# Antibody Fv variants against an Actinomycetes acyl carrier protein

Target, an acyl carrier protein from Actinomycetes: MEAQVRTILREHSGLGNAVRAIGIHDSLWLMGMTSAASVEVMLALESTFGFEFPDSELRHATFASIFSIVRSVRDLTGSVAR

Starting Fv, numbered sequentially along each chain: VH: EVQLQQSGPVLVKPGASVKISCKASGYNVEYSRHHWVRQSNGKSLEWIGRIFPVAGSTSYKHNFKDKASLTVDKSSSTAYMELHSLTSEDSAVYYCARLRDNYWGQGTTLTVSS VL: QAVVTQESALTTSPGETVTLTCRSSTGAATTNQNVNWVQEKPDHLFTGLIAGTNNRRPGVPARFSGSLIGDKAALTITGAQTEDEAIYFCALLEGPSRVFGGGTKLTVL

This is the structural model for those sequences.
Amino acid sequence: MEAQVRTILREHSGLGNAVRAIGIHDSLWLMGMTSAASVEVMLALESTFGFEFPDSELRHATFASIFSIVRSVRDLTGSVAR
Amino acid sequence: EVQLQQSGPVLVKPGASVKISCKASGYNVEYSRHHWVRQSNGKSLEWIGRIFPVAGSTSYKHNFKDKASLTVDKSSSTAYMELHSLTSEDSAVYYCARLRDNYWGQGTTLTVSS
Amino acid sequence: QAVVTQESALTTSPGETVTLTCRSSTGAATTNQNVNWVQEKPDHLFTGLIAGTNNRRPGVPARFSGSLIGDKAALTITGAQTEDEAIYFCALLEGPSRVFGGGTKLTVL
Repeated sequence: MEAQVRTILREHSGLGNAVRAIGIHDSLWLMGMTSAASVEVMLALESTFGFEFPDSELRHATFASIFSIVRSVRDLTGSVAR
Repeated sequence: EVQLQQSGPVLVKPGASVKISCKASGYNVEYSRHHWVRQSNGKSLEWIGRIFPVAGSTSYKHNFKDKASLTVDKSSSTAYMELHSLTSEDSAVYYCARLRDNYWGQGTTLTVSS
Repeated sequence: QAVVTQESALTTSPGETVTLTCRSSTGAATTNQNVNWVQEKPDHLFTGLIAGTNNRRPGVPARFSGSLIGDKAALTITGAQTEDEAIYFCALLEGPSRVFGGGTKLTVL
């Protein structure tokens, strides 16, 4: 999952190849990702992982780091309880 | 409480355009996906398209790309669907919906008759 | 695009448990809660019952539940009532859209 998220960030965040050196807890906002770019990242995440973000997850904290993105996507794409 | 209130029934002649409204309450329309669905007589439900304002993203089913135009007016919290070049085959009940959490408007009956 | 298949009709009796199913041609259960269930009553009255495969909407009676059974989504009515006579549609998430099944007419005798 992390590798797919890094690919999406490389392609859509405006950060490009700098994503290779970003730690999973590093702030994407401080690295220069704009609000407009985060929308492109959000749409790419939905398309790639086959889900929809709820309104409550459309906030700065969700897209603040690779870690927060992976956690949100993992929580939203988890299997239905058996 | 989430509510979706649609405009009333419409009777028009072939070739006309109509604009159906969907007044939303109980949530911020900017962060929601506004879907439109129709049910033709005796048929299953057909997804038409969706507008997602915060994403600046609008998607249509292929066969509705030239039939439907979706907009949202944030100041009135109202989603709109405009239908173009109507034929009798467009006669149906049209719904706005928030499909992620499964809330539906009451439907708008469109009759296209010569 | 996926084809979504439902039983065309089912008959049950008051107090019985009935299960409606929803199958996708693309192989069904996803890693996300992707299935909606909608009730249609006369005249064209749509009530959302279940979102996200198993999440009952507020105000929906507890006798309605959603689940996955093998490669199918399921709507179970535990203790059916005469007022549950309706048409039930399932819908599956596919990209930005939903693909609807043909609907199941439930008769409660």

Every structure and binding outcome described here was computed, and none was measured.

Variant 1. With R to Y at light-chain position 98, in CDR-L3, the binder was predicted to bind less readily than the starting design, which remained the reference. The arginine had formed a salt bridge with target E52, a loop residue. Tyrosine still hydrogen-bonded to E52, but a neutral hydroxyl probably compensated the acid less well than a positive charge had.

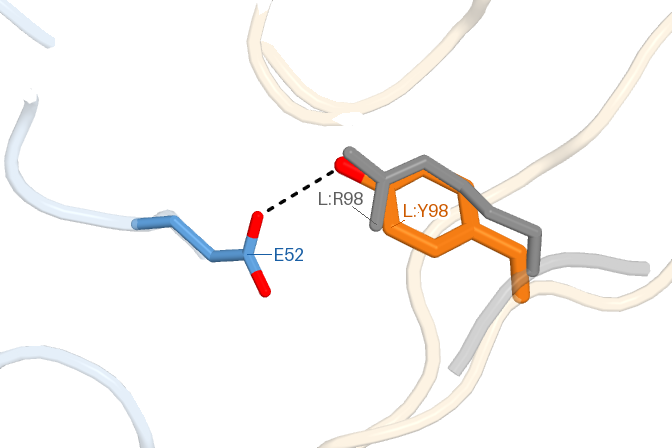
R to Y at light-chain position 98 beside target E52, with the old side chain gray, the new one orange and target residues blue. Dashes in these pictures mark polar contacts in a single prediction; the text counts only contacts that most of the models share.

Variant 2. Carrying F to L at heavy-chain position 52 (CDR-H2) and R to Y at heavy-chain position 98 (CDR-H3), the binder was greatly impaired in predicted binding, and both mutations were dropped. No reliable pose emerged. Heavy-chain F52 had rested against hydrophobic target M42 and L58, while heavy-chain R98 had only grazed target D55. A smaller hydrophobic side chain or the loss of a positive charge near an acid could each have been responsible.

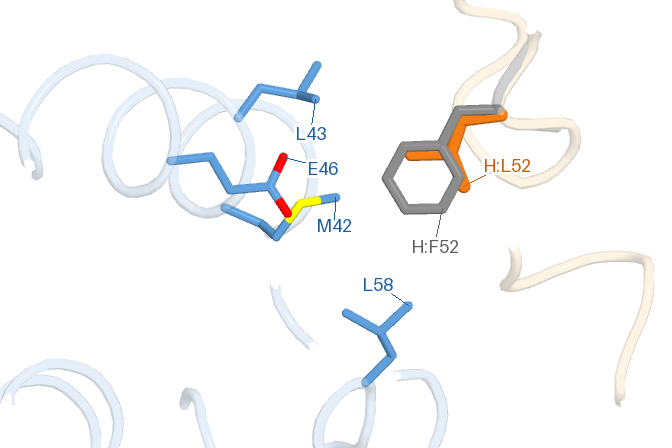
F to L at heavy-chain position 52, laid onto the earlier pose, with target M42, L43, E46 and L58.

Variant 3. Here R to M at heavy-chain position 100 (CDR-H3) and P to I at light-chain position 96 (CDR-L3) were examined. Modelled binding was sharply diminished, no dependable pose was found, and the reference stood. Heavy-chain R100 had hydrogen-bonded to the backbone of target E52 and lain against target E52 and P54. Methionine lacks the donor groups for such a bond. Light-chain P96 had scarcely reached target E52 but may have shaped its own loop, so the cause remained open.

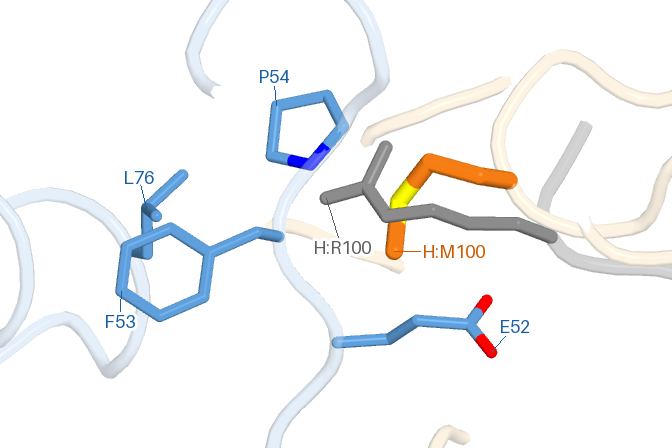
R to M at heavy-chain position 100, with target E52, F53, P54 and L76.

Variant 4. Given R to N at heavy-chain position 33 (CDR-H1) and A to G at heavy-chain position 55 (CDR-H2), the binder was expected to bind far less readily, and neither was kept. Its placement on the target became uncertain. Heavy-chain R33 had formed salt bridges with target E46 and E52 and a hydrogen bond to the target F53 backbone. Asparagine, short and neutral, seemed unlikely to span those partners. Glycine also removed the methyl group that had met target L43, and the two effects could not be separated.

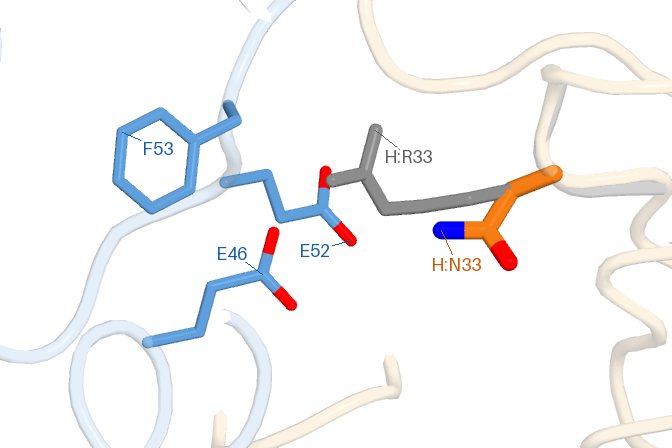
R to N at heavy-chain position 33, laid onto the earlier pose, with target E46, E52 and F53.

Variant 5. Bearing V to L at heavy-chain position 54 (CDR-H2) and D to E at heavy-chain position 101 (CDR-H3), the binder was improved in predicted binding and became the reference. The valine had only brushed target V39 and L58, whereas leucine settled against V39, on a helix. The aspartate had made no lasting contact, whereas glutamate lay against target D55 and hydrogen-bonded to its backbone, although this brought like charges together. Both side chains had grown by one carbon, and the added reach of either may have helped.

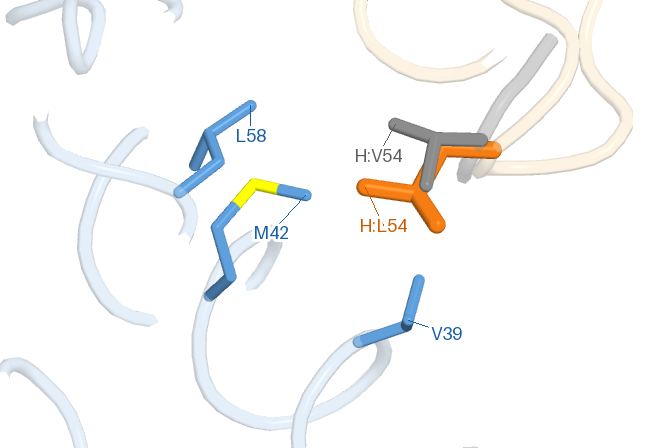
V to L at heavy-chain position 54, with target V39, M42 and L58.

Variant 6. This variant combined R to G at heavy-chain position 50 (CDR-H2) with L to H at light-chain position 93 (CDR-L3). Computed binding fell steeply, without a trustworthy pose, and the pair was discarded. Light-chain L93 had nestled against target F51 and E52, a fit that a polar ring might not reproduce. Heavy-chain R50 had touched target E52 only lightly, but glycine removed a nearby positive charge and may have loosened the binder's backbone. Either mutation could have done the damage.

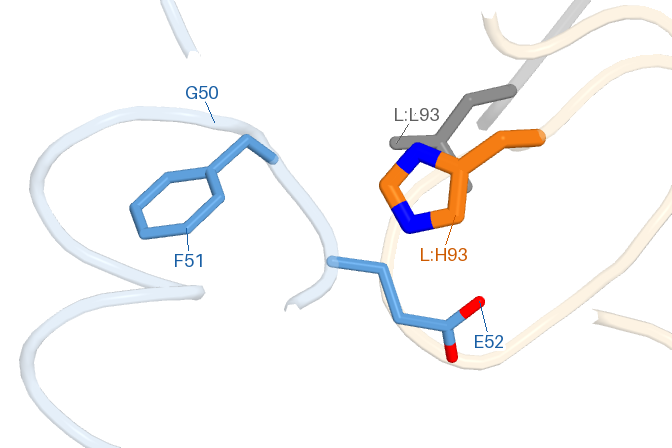
L to H at light-chain position 93, with target G50, F51 and E52.

Variant 7. With R to L at heavy-chain position 33 and R to N at heavy-chain position 100, the binder was predicted to bind much less readily, and the reference was retained. No convincing pose formed. Both arginines had engaged target E52, and the one at position 33 had also paired with target E46. Leucine cannot form salt bridges and asparagine has much less reach, so this acidic patch plausibly lost much of its support, though each mutation's share was unknown.

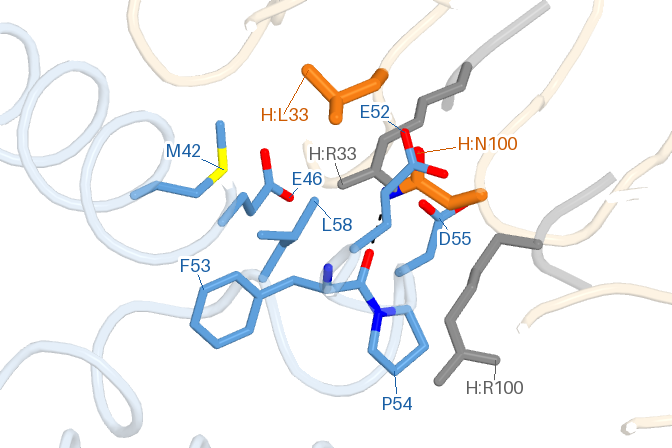
R to L at heavy-chain position 33 and R to N at heavy-chain position 100, with target residues including E46, E52, F53 and P54.

Variant 8. Carrying N to V at light-chain position 34 (CDR-L1), the binder was essentially unchanged in predicted binding, and the mutation was not adopted. Asparagine had skimmed target G50 and F51, and valine made no persistent contact. In this reference, the position apparently contributed little that could be lost.

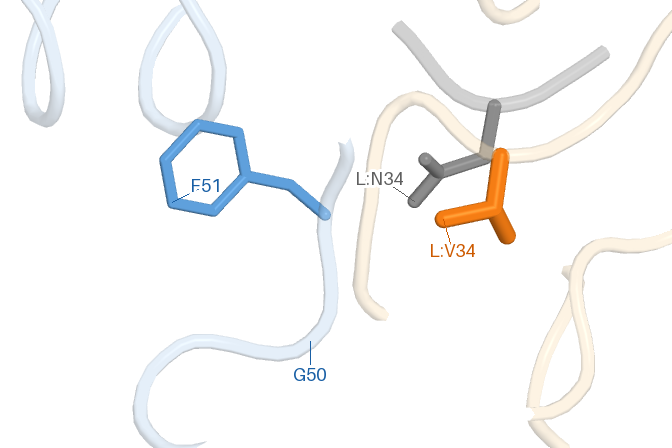
N to V at light-chain position 34, with target G50 and F51.

Variant 9. Here R to Y at light-chain position 98 was examined again, now on the reference from variant 5. Modelled binding was largely unaffected, and the arginine stayed. Its salt bridge with target E52 gave way to a glancing tyrosine contact, but heavy-chain R50 gained a salt bridge to the same acid. That replacement may explain why the mutation was tolerated here and costly in variant 1: E52 seemed to need positive partners, with some freedom in where they came from.

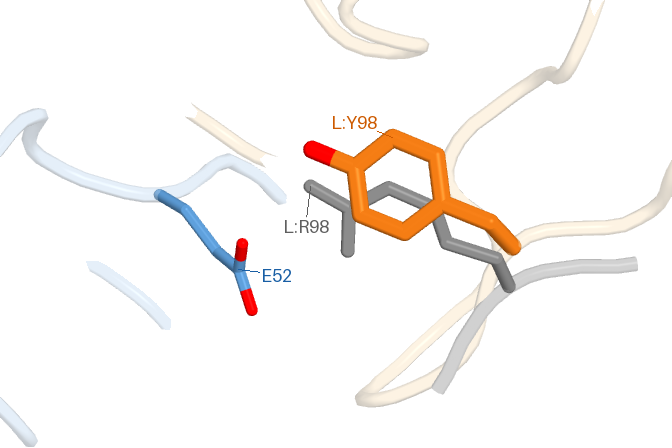
R to Y at light-chain position 98, with target E52.

Variant 10. Given Q to K at light-chain position 33 (CDR-L1), the binder was expected to bind more readily, and it became the reference. Glutamine had made only faint contact with target T77 and G78. Lysine lay against G78 and hydrogen-bonded to the backbone of target D75, near the end of a helix, where exposed carbonyls tend to suit a positive group. Light-chain N32 also gained hydrogen bonds to the backbone of target F49 and G50, and light-chain N34 gained one to that of G50. The lysine thus appeared to seat the whole CDR more closely.

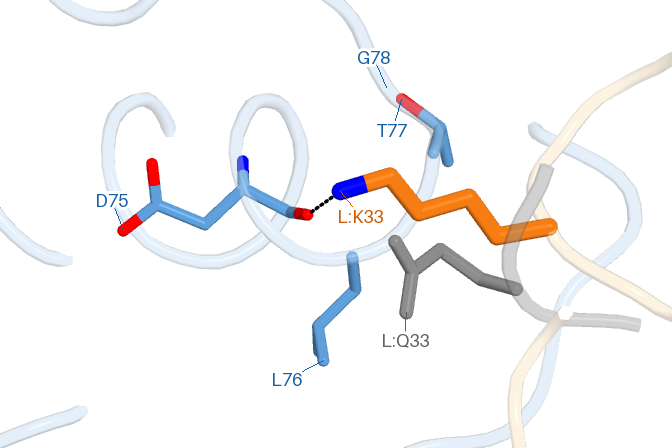
Q to K at light-chain position 33, with target D75, L76, T77 and G78.

Variant 11. Bearing R to Y at heavy-chain position 33 and L to H at heavy-chain position 54, the binder was severely impaired in predicted binding, and both were set aside. It adopted a different pose. Tyrosine hydrogen-bonded to the backbone of target L43 and S47 and leaned on target L43 and E46, but the arginine's salt bridges were gone. Histidine gave up leucine's contact with target V39 and just grazed target H12. The new contacts apparently did not make up for the lost charge pairing and hydrophobic packing.

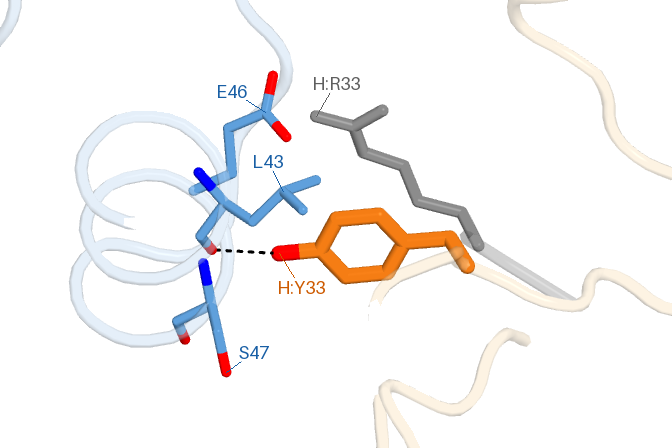
R to Y at heavy-chain position 33, with the earlier binder laid onto the new pose, beside target L43, E46 and S47.

Variant 12. The mutation examined was E to Q at heavy-chain position 101. Computed binding was greatly diminished, so glutamate was kept. Glutamine relieved the like-charge pairing with target D55 and still hydrogen-bonded to that residue, but lost the backbone bond and the packing. Elsewhere, heavy-chain L54 shifted from target V39 to L58, and light-chain N32 lost its bonds to target F49 and G50. Glutamate may therefore have helped position the whole binder, a role that seemed to outweigh any repulsion.

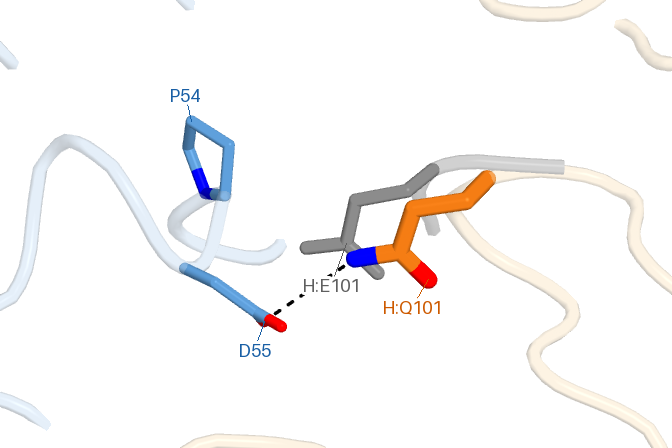
E to Q at heavy-chain position 101, with target P54 and D55.

Variant 13. With L to F at light-chain position 93, the binder was predicted to bind far less readily, and leucine stayed. Leucine had fitted against target F51 and E52, whereas phenylalanine made only marginal contact with target G50 and E52. Hydrophobicity alone was apparently insufficient. The site seemed to prefer a branched aliphatic side chain to a flat ring, which was also consistent with the histidine in variant 6.

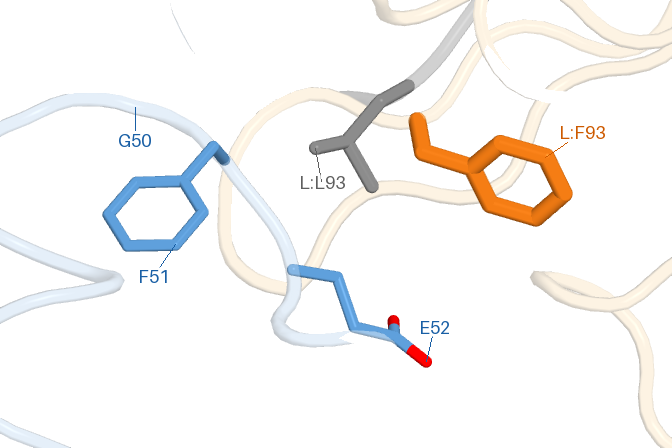
L to F at light-chain position 93, with target G50, F51 and E52.

Variant 14. Carrying E to Q at light-chain position 94 and G to L at light-chain position 95, both in CDR-L3, the binder was improved in predicted binding and became the reference. Leucine packed against target E52, which glycine had hardly reached. Position 94 had no stable target contact before or after, but glutamine removed a negative charge from a loop facing an acidic surface. Better packing, less repulsion or both could have produced the gain.

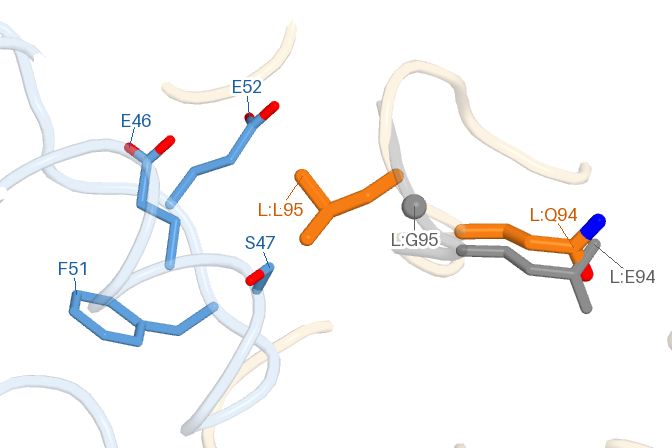
E to Q at light-chain position 94 and G to L at light-chain position 95, with target E46, S47, F51 and E52.

Variant 15. Here R to P at heavy-chain position 33 and R to I at heavy-chain position 100 were examined. Modelled binding dropped sharply, no credible pose remained, and the reference stood. Neither new side chain could supply the salt bridges to target E46 and E52 or the hydrogen bonds to the target E52 and F53 backbone. As in variant 7, losing those polar contacts was a likely cause, and proline may also have distorted CDR-H1.

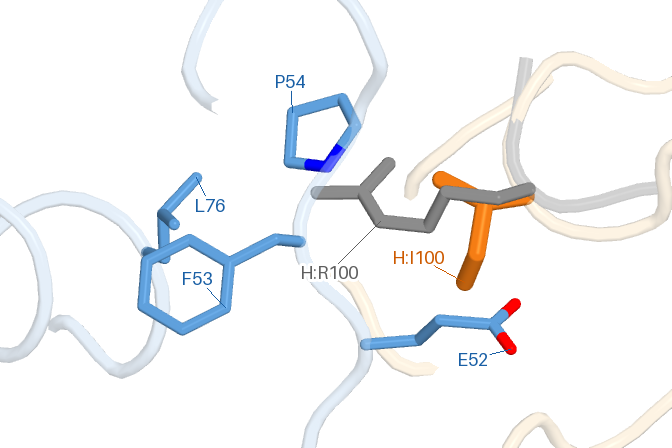
R to I at heavy-chain position 100, with target E52, F53, P54 and L76.

The best design overall was variant 14, with a confidently modelled interface and far better predicted binding than the start. It carried V to L at heavy-chain position 54, D to E at heavy-chain position 101, Q to K at light-chain position 33, E to Q at light-chain position 94 and G to L at light-chain position 95.

Final Fv: VH: EVQLQQSGPVLVKPGASVKISCKASGYNVEYSRHHWVRQSNGKSLEWIGRIFPLAGSTSYKHNFKDKASLTVDKSSSTAYMELHSLTSEDSAVYYCARLRENYWGQGTTLTVSS VL: QAVVTQESALTTSPGETVTLTCRSSTGAATTNKNVNWVQEKPDHLFTGLIAGTNNRRPGVPARFSGSLIGDKAALTITGAQTEDEAIYFCALLQLPSRVFGGGTKLTVL

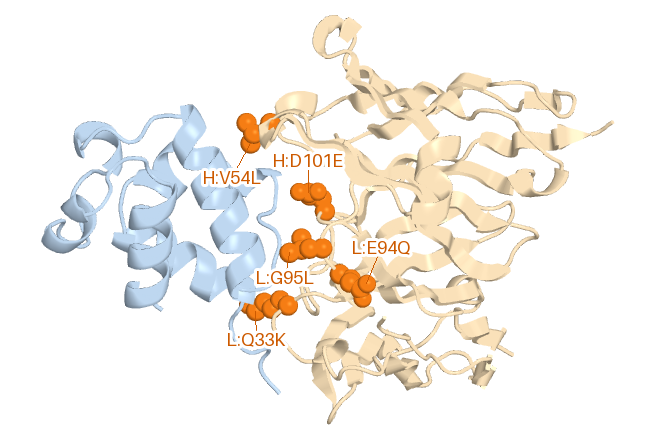
The final complex, with the target pale blue, the binder pale orange and the side chains that differ from the start as orange spheres.

The predictions favored long, positive side chains around target E46 and E52, supplied by heavy-chain R33 and R100 and light-chain R98. Every variant lacking either of those heavy-chain arginines fared far worse, though neither was mutated alone. At target D55 they favored heavy-chain E101 for its backbone bond, alongside a hydrogen bond from heavy-chain S32 and, in the final model, a salt bridge from heavy-chain R98.

Hydrophobic side chains covered the flanking surfaces: heavy-chain F52, L54 and A55 met target V39, M42, L43 and L58, while light-chain L93 and L95 lay along the target F51–E52 loop. Light-chain K33 and its neighboring asparagines provided donors for the backbone of target D75, F49 and G50, and light-chain T53, N54 and L68 rested against target V80.

The predictions argued against stripping positive charge from around target E52, placing a ring at light-chain position 93, or neutralizing heavy-chain E101 merely because it sat near another acid. They favored extending side chains that fell just short of the target while preserving the central charge pairs.